Q: What chemical problem does this site pose?

A: The target, a DUF3592 domain-containing protein from an unclassified Aquabacterium, presents a greasy helix and a strand region with exposed backbone. A binder has to cover the hydrocarbon while finding partners for the polar groups it buries. All structures and binding effects here are a model's predictions, not measurements.

Q: The target is: MSIDWEKWIIGAIAFGLAFLMWRGYQDRKASPQWPTATGLIIDSRVVAQNESNDGASFTREWRIDINYTYSVNGQTYKNNRIRALLPRFSTEAEALAIQQKFPAGAQVLVFYDPAKPQSSVLISG

The starting minibinder, our first reference, is: SRERLRRATIITIRATLIVRRFERRESIRIQRQIRRNIAHARAFAGVNPAQARDQIRDLRRSLRRVIRDFRIVERLLNIAIFILQLILRRLQ

Co-folded model of the target and the binder:
Amino acid sequence: MSIDWEKWIIGAIAFGLAFLMWRGYQDRKASPQWPTATGLIIDSRVVAQNESNDGASFTREWRIDINYTYSVNGQTYKNNRIRALLPRFSTEAEALAIQQKFPAGAQVLVFYDPAKPQSSVLISG
Amino acid sequence: SRERLRRATIITIRATLIVRRFERRESIRIQRQIRRNIAHARAFAGVNPAQARDQIRDLRRSLRRVIRDFRIVERLLNIAIFILQLILRRLQ
């Protein structure tokens, strides 16, 4: 049995270890791991995205505008980010289904990045 | 040479053990934070029940995924250690 075979096996394992460490760095940005703070919804609405453009198309997209505040270690922050990747919606009903969970004046849980507390979301994931 | 390969095998075993310990510690830390988030969401259920219900469901799914992913990684690392130990025994 050739010594070169063992070298390839050891090399493959070392590469696998390097890949695992790289994947670990990518996973650290996931918001479910972020600590939570109590926040307050300042305003909340569903807005038609294509409000200034009547000649080229009809209203094609809907977005959710939510502004909220929260405190981390005595510092107050304000943000409008609902989720890391929240698409525009093709119907008002889809946007309203989410927006109705976050009405103005409601208290909410806010997931914030402990390294960068101004970075936050309302829906983890 | 045989001696260089033997040393490389020993070093790789040590590296694999270090990575296994690190992955276990990170998995436990992540699980603890997710469990704290679930507890916080439960305490919030009287204030915003719609958000709390959705968040608990999503956090439980994430917790199950973290546990499963670590089990897979630990199994692969244990197989790697076993193979490296067989190679080391052959080189002695």

Does swapping its first-helix threonine 16 to tyrosine, valine 19 to phenylalanine, glutamate 23 to glutamine and glutamine 33 to isoleucine reduce affinity?

A: Yes, predicted affinity drops sharply. Both rings reach beyond target Leu17, adding Ile13 and Leu20, but binder Val73 and Ala80 lose those same partners. The rings may crowd out the second helix. Ile33 also gives up target Trp34.

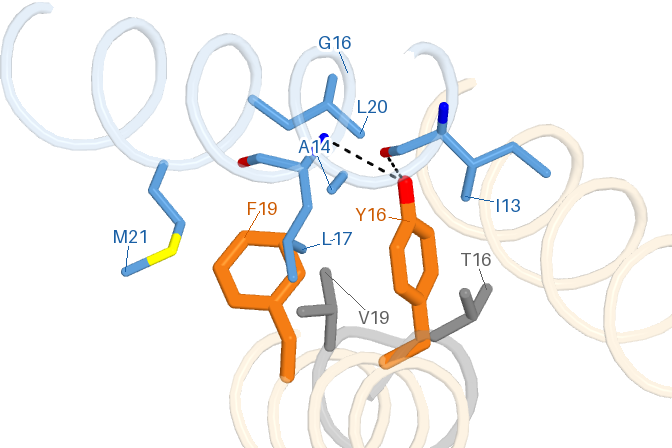
Threonine 16 to tyrosine and valine 19 to phenylalanine near target Ile13, Leu17, Leu20 and Met21, with old side chains gray, new ones orange and target residues blue. In every panel, a dashed line is a polar contact in that particular model; the text follows the consensus of the predictions, so the two can differ.

Q: In what direction, if any, would phenylalanine 44 to methionine, late in the first helix, move binding?

A: It stays put in the prediction. Methionine covers the same target Thr38, Gln107, Val108 and Leu109, so a ring seems unnecessary.

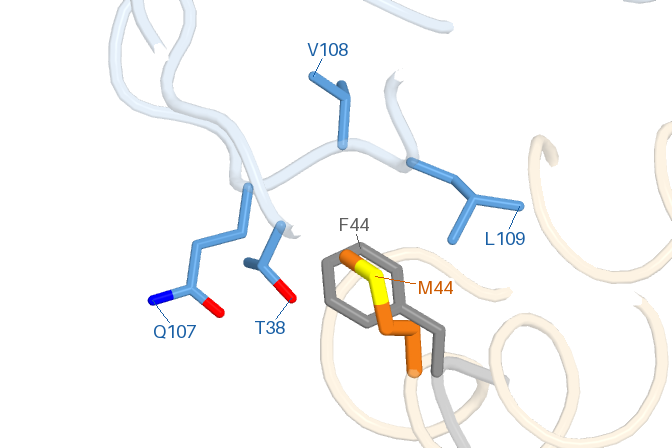
Phenylalanine 44 to methionine beside target Thr38, Gln107, Val108 and Leu109.

Q: What's the likely effect of alanine 8 to leucine, early in that helix?

A: Likely no real change. Leucine newly reaches target Ile10, but three binder residues already cover it.

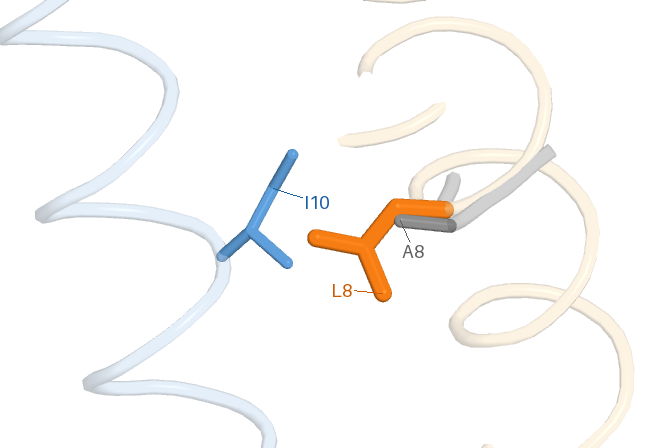
Alanine 8 to leucine beside target Ile10.

Q: Are arginine 29 to serine, phenylalanine 44 to methionine, alanine 50 to leucine and glutamine 92 to asparagine likely to make the binder stickier?

A: Yes, likely stickier, and this design becomes the reference. Leu50, opening the second helix, offers target Lys101 more hydrocarbon than alanine, and binder His40 gains a hydrogen bond to target Thr38. Ser29 and the terminal Asn92 make no steady contact. Met44 alone looks neutral, and no single swap can be credited.

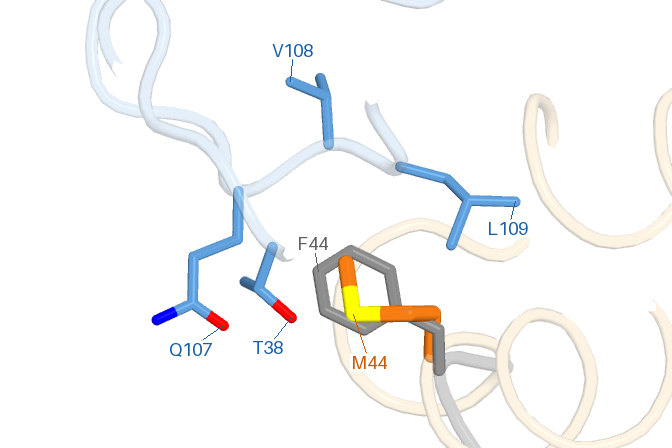
Phenylalanine 44 to methionine near target Thr38, Gln107 and Val108.

Q: Do isoleucine 34 to threonine, asparagine 37 to leucine, leucine 50 to tyrosine and leucine 91 to isoleucine reduce affinity?

A: Yes, computed affinity falls steeply. Asn37, in the first helix, hydrogen-bonds to the backbone of target Pro32 and Trp34, which leucine's side chain cannot do. That is a plausible cause, though Tyr50 also loses target Lys101.

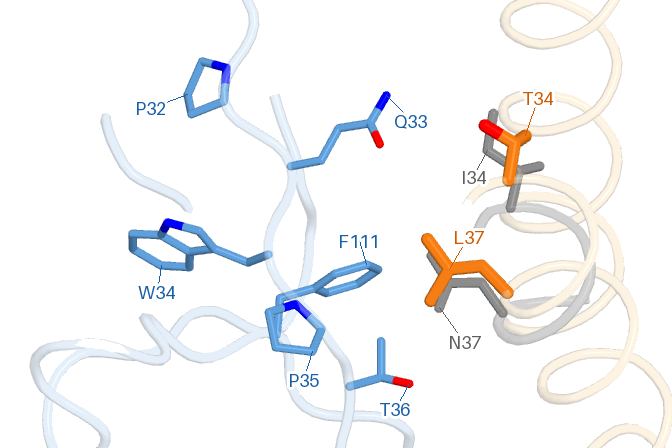
Asparagine 37 to leucine and isoleucine 34 to threonine near target Pro32, Trp34 and Thr36.

Q: Which way would serine 1 to histidine, histidine 40 to arginine, asparagine 48 to phenylalanine and leucine 50 to alanine move binding?

A: Downward, the model predicts. Arg40 keeps target Thr36 but loses Thr38. In the binder's connecting loop, Phe48 trades backbone hydrogen bonds with target Lys101 and Gln107 for packing, perhaps a poor exchange. Ala50 leaves Lys101.

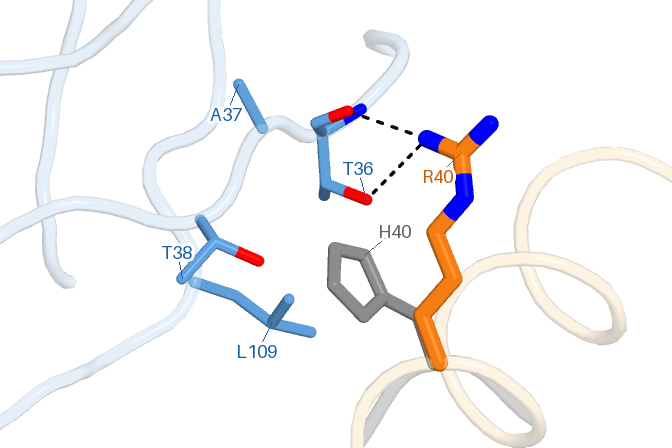
Histidine 40 to arginine beside target Thr36, Thr38 and Leu109.

Q: What's the likely effect of alanine 41 to aspartate, in the first helix?

A: Likely a large loss in binding. Alanine only grazes target Leu109, whereas aspartate presses a charge against it, probably shedding water without compensation. Binder His40 also loses its bond to target Thr38.

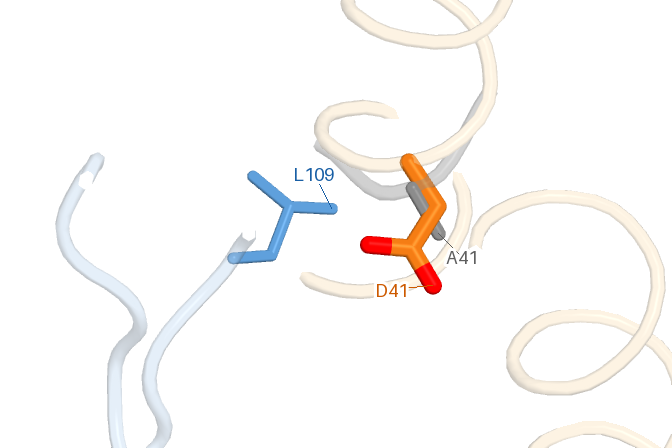
Alanine 41 to aspartate beside target Leu109.

Q: Would alanine 15 to leucine, glutamine 55 to proline, leucine 84 to methionine and leucine 91 to phenylalanine make the binder stickier?

A: No, likely less sticky. Met84 adds target Ile10, but Pro55 loses Leu109, Phe111 and a hydrogen bond to Ser124. Proline may distort the second helix, where nearby binder Gln51 also loses a backbone bond.

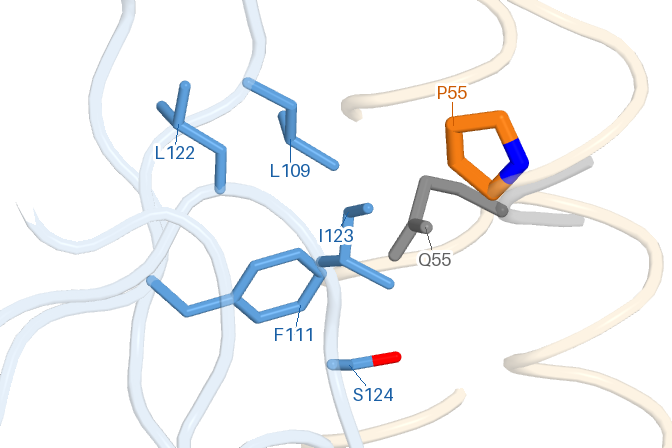
Glutamine 55 to proline near target Leu109, Phe111 and Ser124.

Q: Does glutamine 55 to alanine reduce affinity?

A: No, predicted affinity rises, making this the new reference. Alanine gives up glutamine's contacts and only brushes target Leu109, so contacts don't explain the gain. Perhaps a small residue that, unlike proline, favors helices lets its neighbors settle.

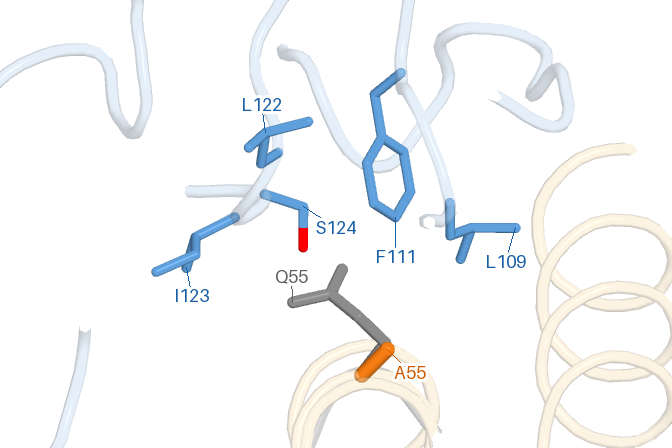
Glutamine 55 to alanine near target Leu109, Phe111 and Ser124.

Q: Where would leucine 5 to tryptophan, valine 47 to tyrosine, aspartate 54 to tyrosine and leucine 59 to tryptophan move binding?

A: Far downward, as modelled. Trp5 loses target Ile3, and Tyr47 gains packing on Gln107. In the second helix, Tyr54 forfeits the salt bridge to target Lys101 and Trp59 shifts from Pro32 to Thr36. Binder Asn37 and Asn48 each lose a backbone bond, suggesting the bulk disturbs the fit.

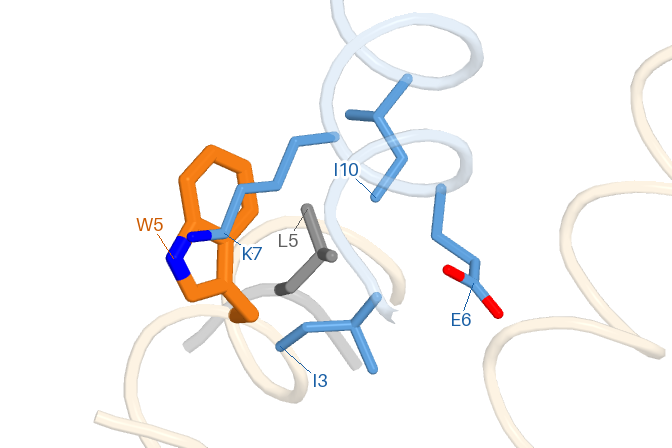
Leucine 5 to tryptophan beside target Ile3, Lys7 and Ile10.

Q: What's the likely effect of leucine 5 to isoleucine, glutamate 23 to arginine, asparagine 48 to histidine and leucine 50 to aspartate?

A: Likely a large loss. Arg23 bonds to target Leu20's backbone, but Ile5 loses Ile10 and His48 loses both of asparagine's backbone bonds. Asp50 makes no steady contact with target Lys101, despite their opposite charges.

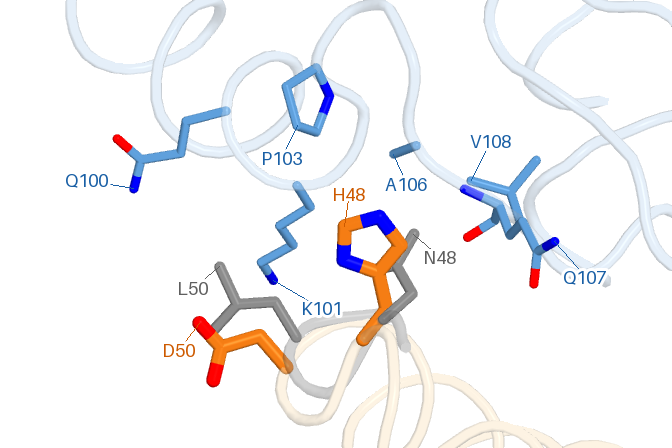
Asparagine 48 to histidine and leucine 50 to aspartate near target Lys101 and Gln107.

Q: Would phenylalanine 22 to glutamine, glutamate 23 to histidine, alanine 41 to methionine and alanine 80 to glycine make the binder stickier?

A: No, likely less sticky. Gln22, His23 and Gly80 loosen or lose packing on target Met21, Leu20 and Ile13, respectively. Met41 reaches target Leu109 and Phe111, but binder His40 and Met44 lose Thr38, hinting at crowding.

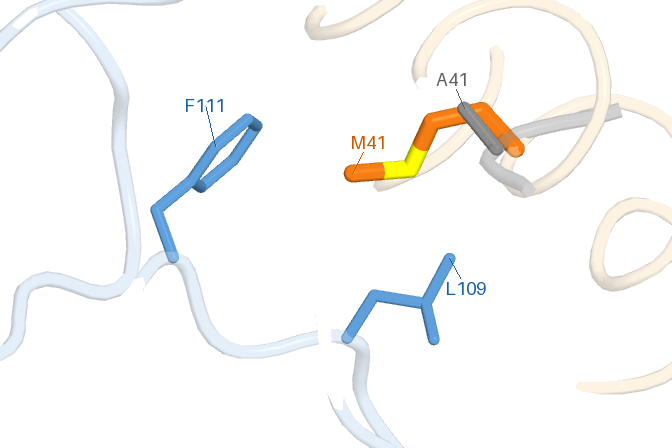
Alanine 41 to methionine beside target Leu109 and Phe111.

Q: Does valine 73 to isoleucine, in the second helix, reduce affinity?

A: No, predicted affinity holds steady. Both branched side chains rest on target Leu20. A salt bridge appears between binder Glu23 and target Arg23, without evident benefit.

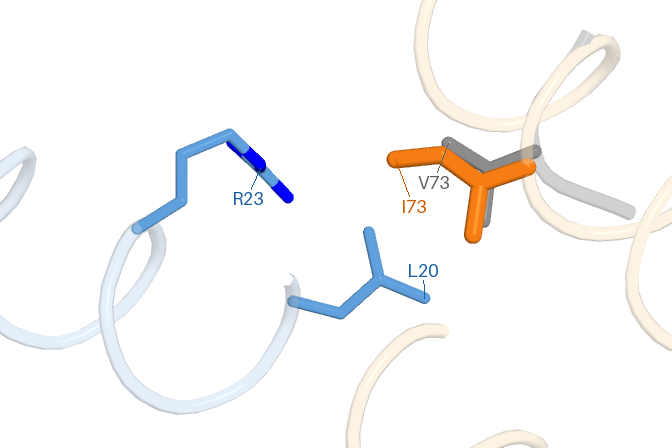
Valine 73 to isoleucine near target Leu20 and Arg23.

Q: Which way would valine 19 to phenylalanine, asparagine 37 to phenylalanine, glutamine 51 to valine and isoleucine 83 to tryptophan move binding?

A: Steeply downward in the prediction. Phe37 and Val51 still touch the target but lose its backbone hydrogen bonds, at Pro32 and Trp34 and at Leu109 and Leu122, respectively. Hydrocarbon seems a poor substitute. Phe19 adds target Leu20, while binder Phe22 loses Met21.

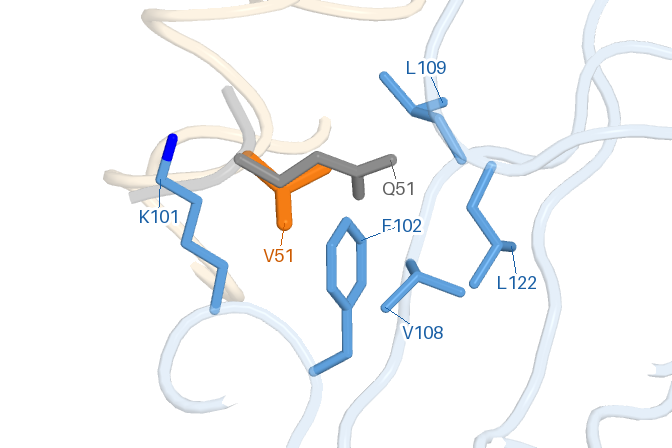
Glutamine 51 to valine near target Phe102, Val108, Leu109 and Leu122.

Q: What's the likely effect of glutamate 23 to arginine, glutamate 26 to glycine, alanine 41 to aspartate and alanine 55 to proline?

A: Likely a large loss, with the binder's placement too uncertain to read contacts. Gly26 cannot keep glutamate's salt bridge to target Arg28, glycine and proline tend to weaken helices, and Asp41 is unfavorable even alone.

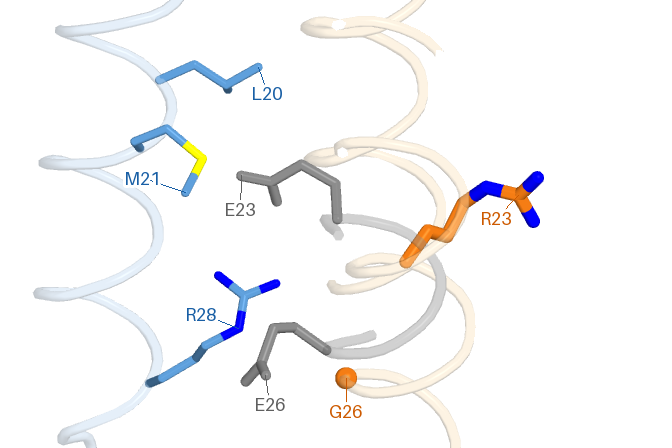
Glutamate 23 to arginine and glutamate 26 to glycine, overlaid on the reference pose near target Leu20, Met21 and Arg28.

Q: Would serine 27 to asparagine, midway along the first helix, make the binder stickier?

A: No, likely unchanged. Neither side chain steadily touches the target.

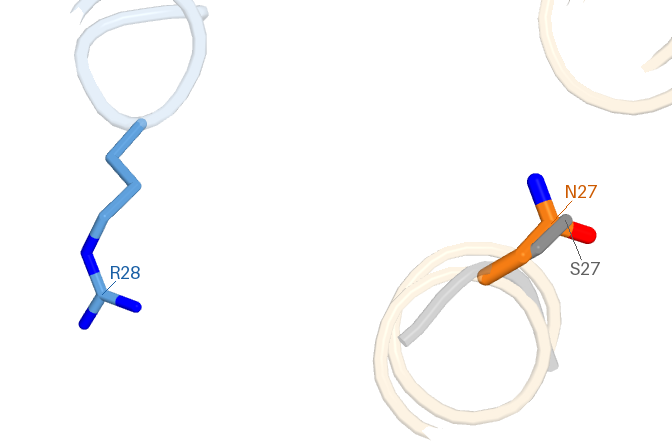
Serine 27 to asparagine near target Arg28.

Q: Which design is best overall?

A: The one carrying Ser29, Met44, Leu50, Ala55 and Asn92. It is predicted to bind far better than the start, with a confidently modelled interface.

Its sequence is: SRERLRRATIITIRATLIVRRFERRESISIQRQIRRNIAHARAMAGVNPLQARDAIRDLRRSLRRVIRDFRIVERLLNIAIFILQLILRRLN

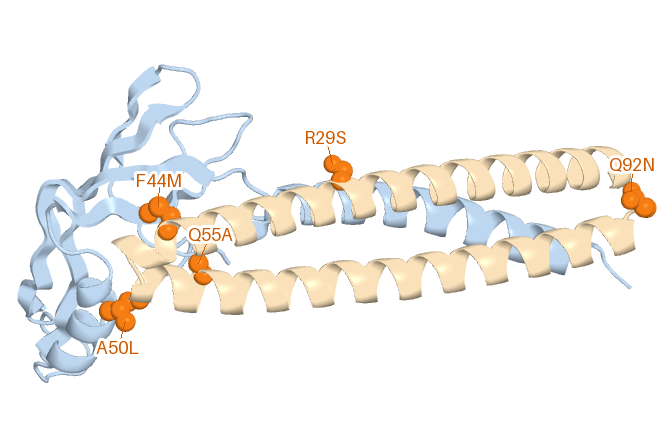
The final complex, with target pale blue, binder pale orange and side chains changed from the start as orange spheres.

Q: What does this target want from a binder?

A: The predictions favor hydrophobic cover for its helix, from binder Leu5, Val19, Phe22, Val73, Leu77, Leu84 and Ile87. Around its strands, they favor hydrogen-bonding side chains at Asn37, His40, Asn48 and Gln51, packing from methionine or phenylalanine at 44 and leucine at 50 and 59, and alanine at 41 and 55. Binder Glu26, Asp54 and Arg90 pair with target Arg28, Lys101 and Glu6.

They disfavor aspartate at 41 most clearly. On weaker evidence from combined swaps, they also disfavor proline at 55, added bulky rings and replacing the side chains that bond to the target's backbone.